# An antibody Fv against a Chitinophaga helix-turn-helix protein

Our target was a helix-turn-helix protein from Chitinophaga, or possibly one domain of it.

Target sequence: MAGKKSEKLDQEYYKRLGKRIKDLRISAGYKNADFFAYDHGIGRSQYSEYERGKDMRLSTLRKLAVAHGITVDVLLKGLA

Starting antibody Fv: VH: QVQLQQSGPELVRPGASVKMSCKASGYTFIYRGMHWVKQRPGQALEWIGMIIPRSGRTTLNQKFRGKATLNVDKSSNTAYMQLSSLTSEDSAVYYCARVYQGLDYWGQGTTLTVSS VL: DIQMTQSPASLSASVGETVTITCRASENIEKYLTWYQQKQGKSPQLLVYNAKNLAEGVPSRFSGSGSGTQFSLKINSLQPEDFGGYFCQHIKDSPRTFGGGTKLEVK

The site took in a helical stretch of the target from K19 to A28, the loop G29 to K31, a helical patch at F35, D39 and H40, and residues around H68 to I70. I'll call antibody residues heavy or light, numbered sequentially along each chain. Every structure and change in binding came from computer prediction, and none was measured in the lab.

## The light chain against the target helix

When light Y32K and light I91K were introduced into the starting design, our first running best, predicted binding declined steeply. Light Y32 had hydrogen-bonded to target D23 and lain against D23 and I26, while light I91 rested on target I26 and S27. The mutant could not be placed reliably, so it offered no new contacts to read. Lysines may have been poor replacements for side chains covering a hydrophobic isoleucine.

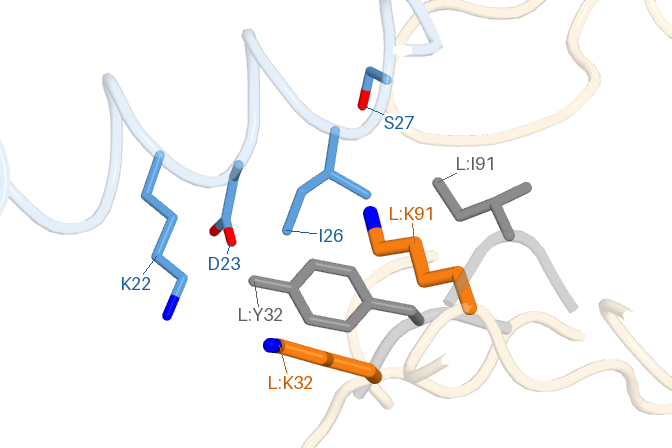
Light Y32K and I91K near target K22, D23, I26 and S27, with old side chains gray, new ones orange and target residues blue. Only one of the repeated predictions is pictured each time, with dashes for its possible hydrogen bonds; the discussion ignores those that don't recur across predictions.

For the mutant with heavy R54K and light K31W, the predicted strength of binding grew, and it became the running best. In CDR-L1, light K31 had formed a salt bridge with target D23. The tryptophan hydrogen-bonded to that aspartate and lay against both it and target K19. In CDR-H2, heavy R54 had only grazed the target, whereas the lysine hydrogen-bonded to the backbone of target D39. Either the broad indole surface or that backbone bond could have helped.

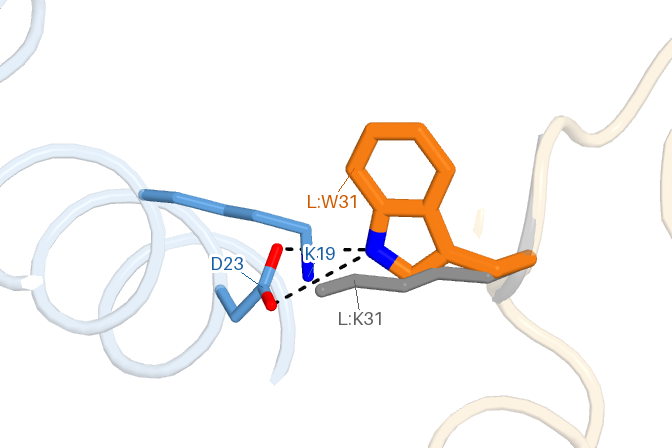
Light K31W beside target K19 and D23.

For heavy I52V with light I91S, we expected binding to be weaker than the running best's, and neither was kept. Heavy I52 had leaned on target Y30, but the shorter valine found no stable contact. Light I91, in CDR-L3, had touched target S27, while serine only brushed target I26. Both substitutions removed nonpolar bulk, which probably loosened the fit.

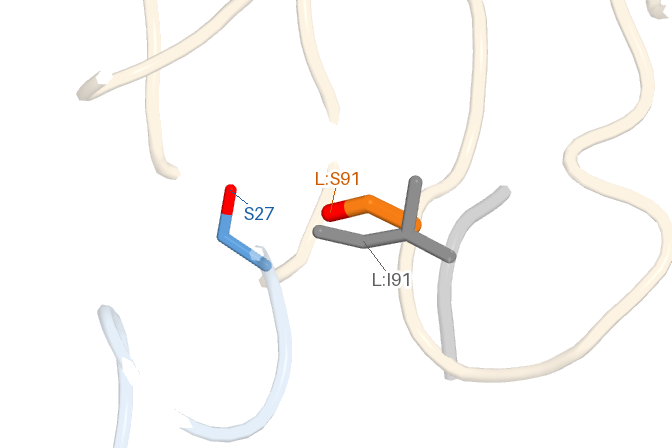
Light I91S beside target S27.

When heavy V99L and light Y32L went into the running best, modelled binding fell sharply, and the pair was dropped. Heavy V99, in CDR-H3, had sat just within reach of target S27 and A28. Leucine at light 32 could not supply the tyrosine's hydrogen bond to target D23, but with no trustworthy structure for this mutant, the cause remained open.

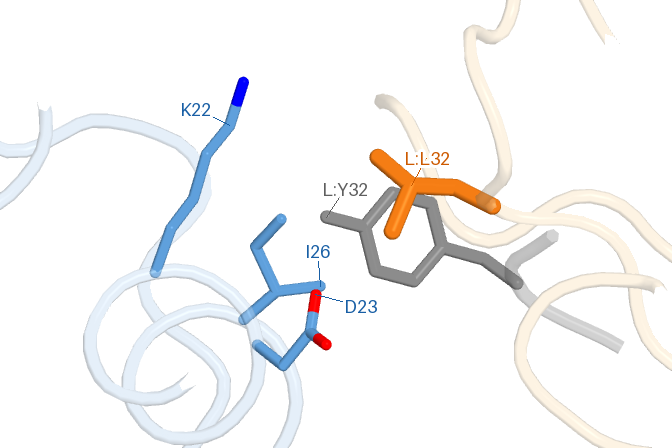
Light Y32L with target K22, D23 and I26.

## The heavy chain around target L24 and I70

With heavy Y31V and heavy Y100F, computed binding strengthened, and both were carried forward. In CDR-H1, heavy Y31 had spread over target H40, V66 and A67, whereas valine settled against target G69. Heavy F100 kept the tyrosine's contacts with target L24 and I70, hydrophobic partners that plausibly suited a ring without a hydroxyl.

Other residues adjusted too. A backbone hydrogen bond to target S27 passed from heavy 100 to heavy Q101, and heavy K54 traded its bond to target D39 for contact with target H40. We could not credit either substitution alone.

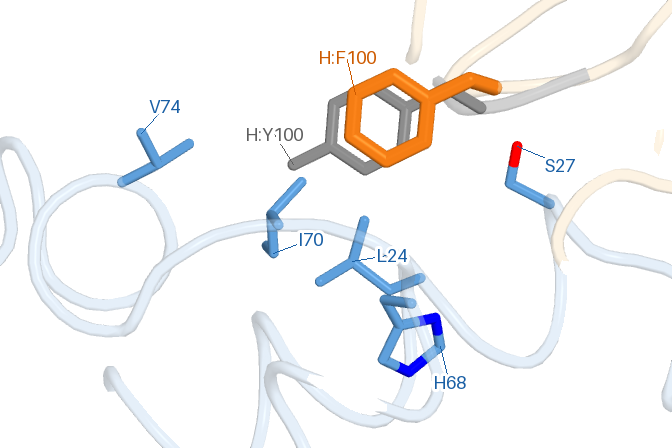
Heavy Y100F among target L24, S27, H68, I70 and V74.

The mutant with heavy S55I and heavy F100I was expected to bind far more weakly than the running best, and was set aside. Heavy I55 made fuller contact with target D39 than serine had, but heavy I100 only skimmed target L24 and I70. Heavy R32 also rearranged around target H68. Losing the ring's reach seemed a likely cause, though placing a hydrophobic group against an aspartate may have cost something too.

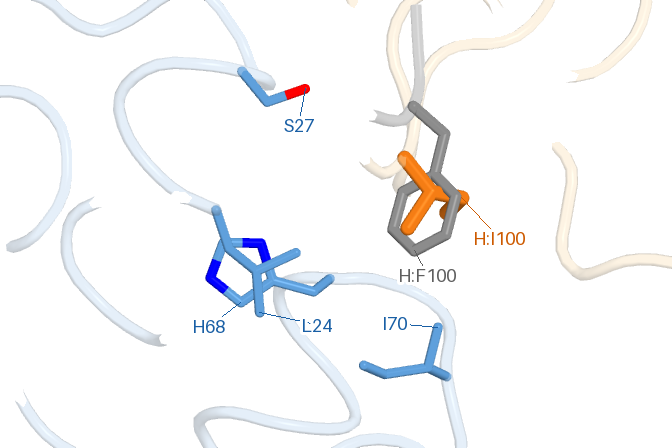
Heavy F100I with target L24, S27, H68 and I70.

## The end of the target helix and the adjoining loop

When heavy V99Y and light R96Q were introduced, predicted binding declined greatly, so the running best stood. Light R96 had hydrogen-bonded to the backbone of target I26 and S27, and glutamine made no lasting contact. Heavy Y99 pressed on target S27, while heavy G102 lost its backbone bond to that serine and heavy Q101 came off target L24. The bulky tyrosine may have displaced CDR-H3.

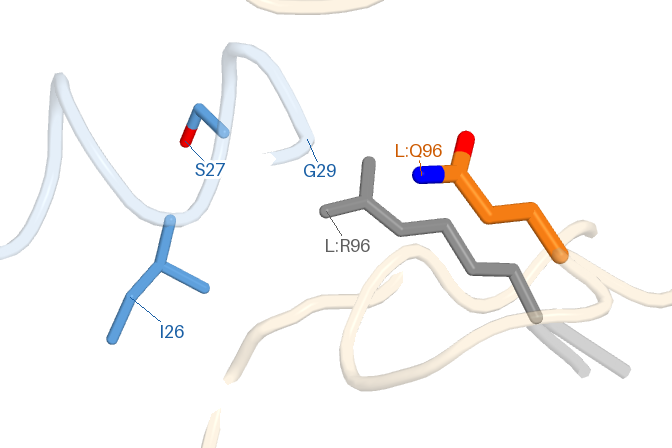
Light R96Q near target I26, S27 and G29.

For light R96E alone, the computed strength of binding grew, giving a new running best. Glutamate also gave up the arginine's backbone bonds, so those were evidently dispensable. It formed a salt bridge with target K31, taking over from light D93, and light I91 gained a backbone hydrogen bond to the same lysine. Heavy M50 lost contact with target G29. The charge pairing, which glutamine could not offer, probably outweighed these losses.

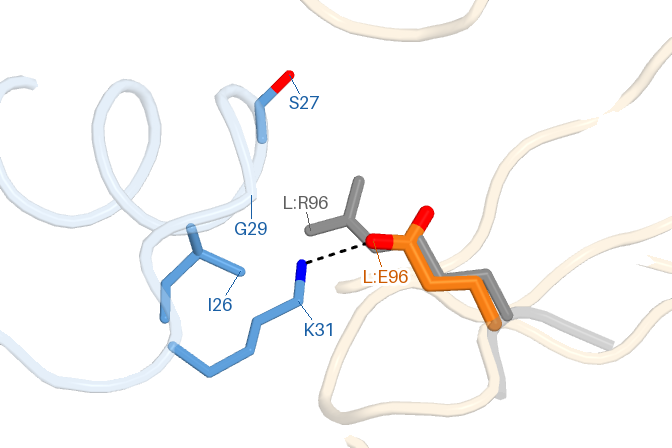
Light R96E with target I26, S27, G29 and K31.

## Side chains facing target D39, L24 and D23

For heavy R57S, we expected binding on par with the running best's, and the arginine stayed. It had rested on target F35 and formed a salt bridge with target D39, whereas serine held no consistent contact. Those losses did not explain the unchanged outcome, although a salt bridge can be worth little when water solvates its partners well.

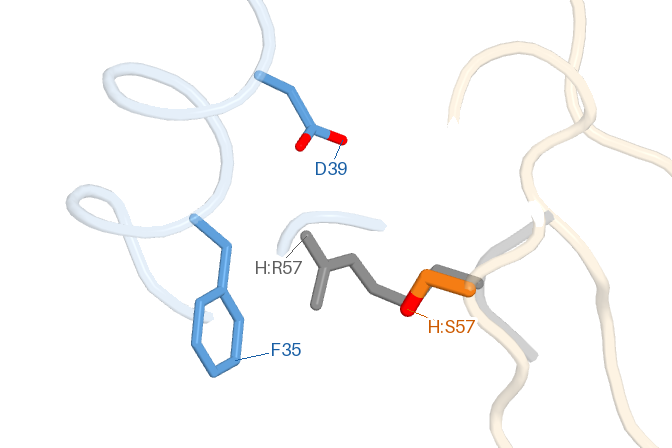
Heavy R57S near target F35 and D39.

When heavy F100A and light D93E entered the running best, modelled binding declined, and neither was retained. Alanine lost the ring's contacts with target L24 and I70, and heavy Q101 lost its backbone bond to target S27. Light 93 only grazed target K31 with either acid, so suspicion fell on the missing ring. This drop was milder than with heavy F100I, but the accompanying substitutions differed, so we could not rank alanine against isoleucine.

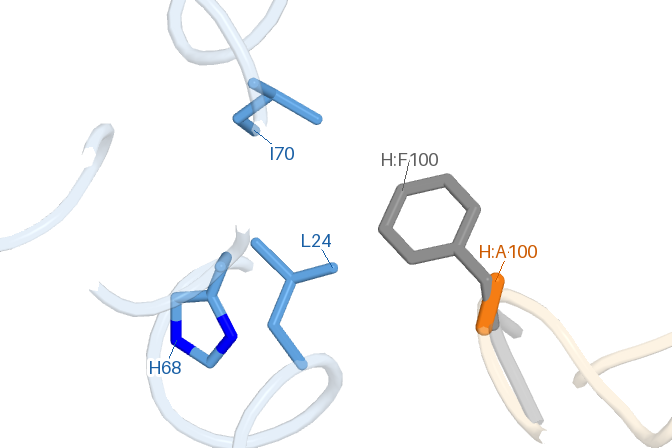
Heavy F100A with target L24, H68 and I70.

For light Y32W, the predicted strength of binding shrank drastically, and tyrosine was kept. Tryptophan still covered target D23 and I26 but made no hydrogen bond to the aspartate. Light W31 no longer nestled against target D23, and both light I91 and heavy G102 lost their hold on target S27. This single substitution suggested that an aromatic ring was not enough, and that tyrosine's size or hydroxyl mattered.

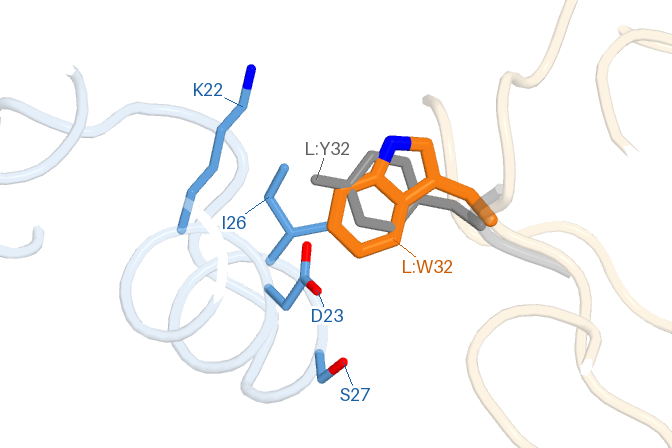
Light Y32W beside target K22, D23, I26 and S27.

## The CDR3 loops around target S27

With heavy V99N and light I91D, expected binding was much weaker than the running best's, and both were discarded. Heavy 99 exchanged contact with target A28 for a hydrogen bond to the backbone of target S27, while heavy G102 lost its own bond to that serine. Light D91 kept the backbone bond to target K31 but no longer covered target I26 and S27. Polar groups apparently could not stand in for the nonpolar fit at one or both positions.

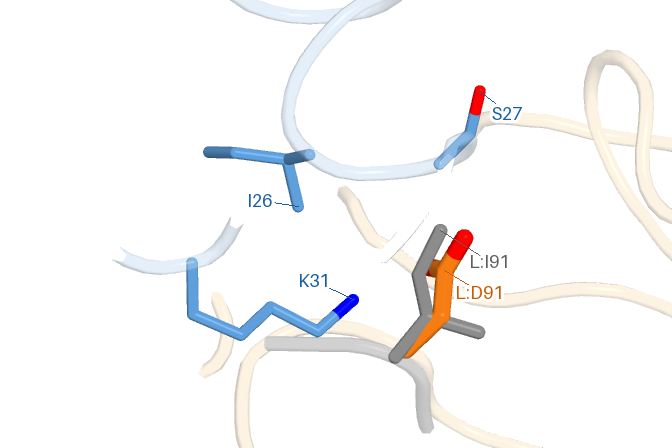
Light I91D with target I26, S27 and K31.

## The CDR1 loops and their surroundings

When heavy V31I was introduced, computed binding held steady, and valine remained. Isoleucine lay against target G69 just as valine had, so either branched side chain seemed to fit. Heavy K54 slipped off target H40 and heavy F100 off target L24, at no evident net cost.

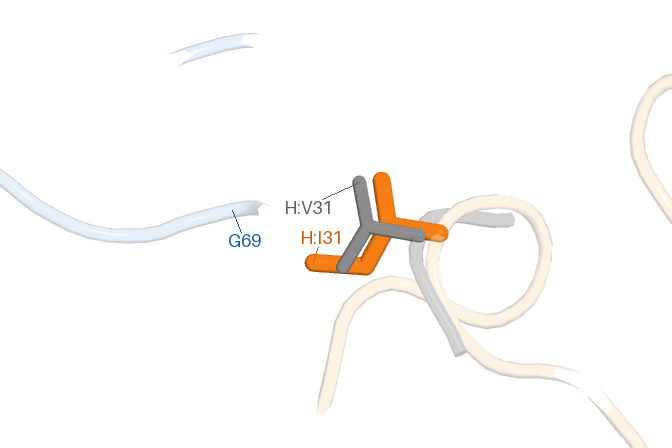
Heavy V31I beside target G69.

For heavy V31L with light N50S, the modelled strength of binding shrank, leaving the running best unchanged. Leucine only skimmed target V66, A67 and G69, and light 50, in CDR-L2, lost its faint contact with target D23. Leucine branches farther from the backbone than valine or isoleucine and may have fitted less well, but its effect was not isolated.

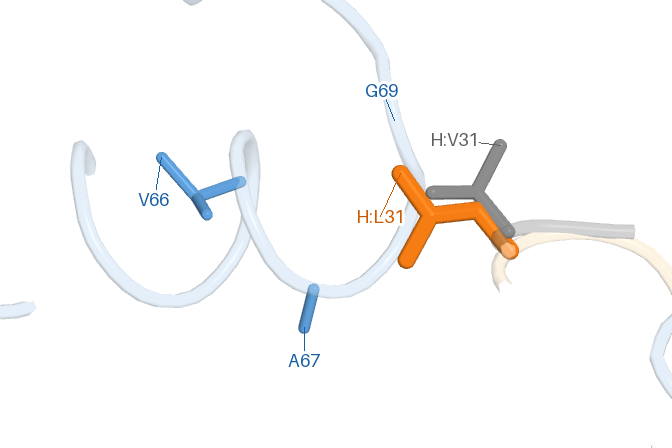
Heavy V31L near target V66, A67 and G69.

For heavy V99F with light W31Y, we expected far weaker binding than the running best's, and the pair was not adopted. Light Y31 reproduced the tryptophan's contacts with target K19 and D23. Heavy 99, however, shifted from target A28 to S27, and its loop loosened: heavy F100 left target I70, heavy Q101 left target L24, and heavy G102 lost its bond to target S27. Crowding at heavy 99 looked the likelier cause.

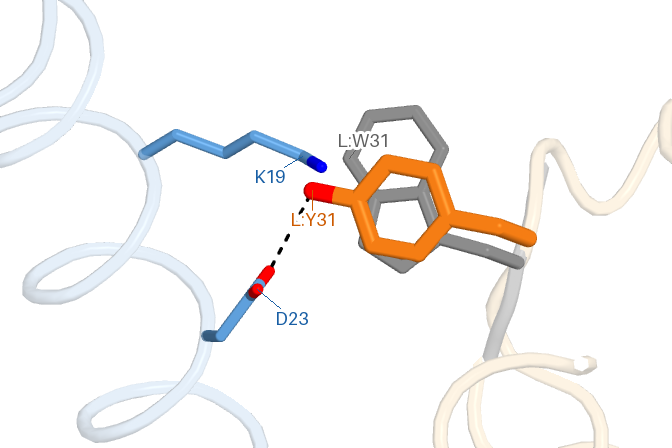
Light W31Y beside target K19 and D23.

## The whole interface

The best design overall carried heavy Y31V, R54K and Y100F with light K31W and R96E. It was predicted to bind far better than the start, with a confidently modelled interface.

Final sequence: VH: QVQLQQSGPELVRPGASVKMSCKASGYTFIVRGMHWVKQRPGQALEWIGMIIPKSGRTTLNQKFRGKATLNVDKSSNTAYMQLSSLTSEDSAVYYCARVFQGLDYWGQGTTLTVSS VL: DIQMTQSPASLSASVGETVTITCRASENIEWYLTWYQQKQGKSPQLLVYNAKNLAEGVPSRFSGSGSGTQFSLKINSLQPEDFGGYFCQHIKDSPETFGGGTKLEVK

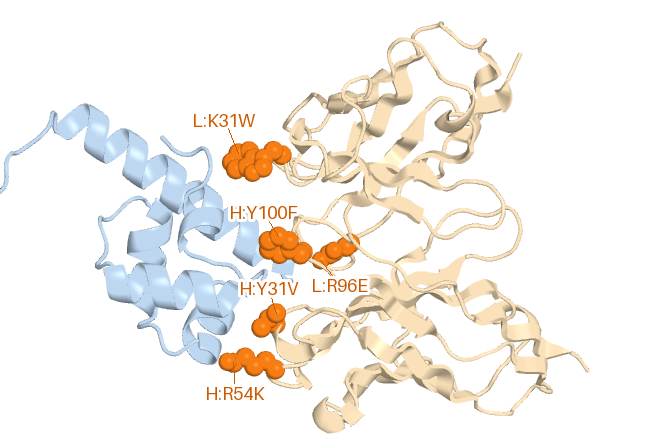
The final complex, with the target pale blue, the antibody pale orange and side chains that differ from the start as orange spheres.

So what did this target want? On the light chain, the predictions favored tyrosine at 32, hydrogen-bonded to target D23, and glutamate at 96, paired with target K31. Single substitutions supported both. Paired substitutions pointed, less firmly, to a hydrogen-bonding aromatic at light 31 over target K19 and D23, and to isoleucine at light 91 against target I26 and S27.

On the heavy chain, they favored phenylalanine at 100 against target L24 and I70, valine or isoleucine at 31 beside target G69, and probably isoleucine at 52 on target Y30. They also favored a compact valine at heavy 99, with the backbone of heavy Q101 and G102 bonded to target S27. The salt bridge from heavy R57 appeared optional.

The predictions argued against enlarging light Y32, removing the ring at heavy 100, or making light 91 polar or charged. They also warned against larger or polar residues at heavy 99, though these were only tried in pairs. Every mutant seen to lose the bond from heavy G102 to target S27 was predicted to bind far worse, which made that backbone contact one to protect.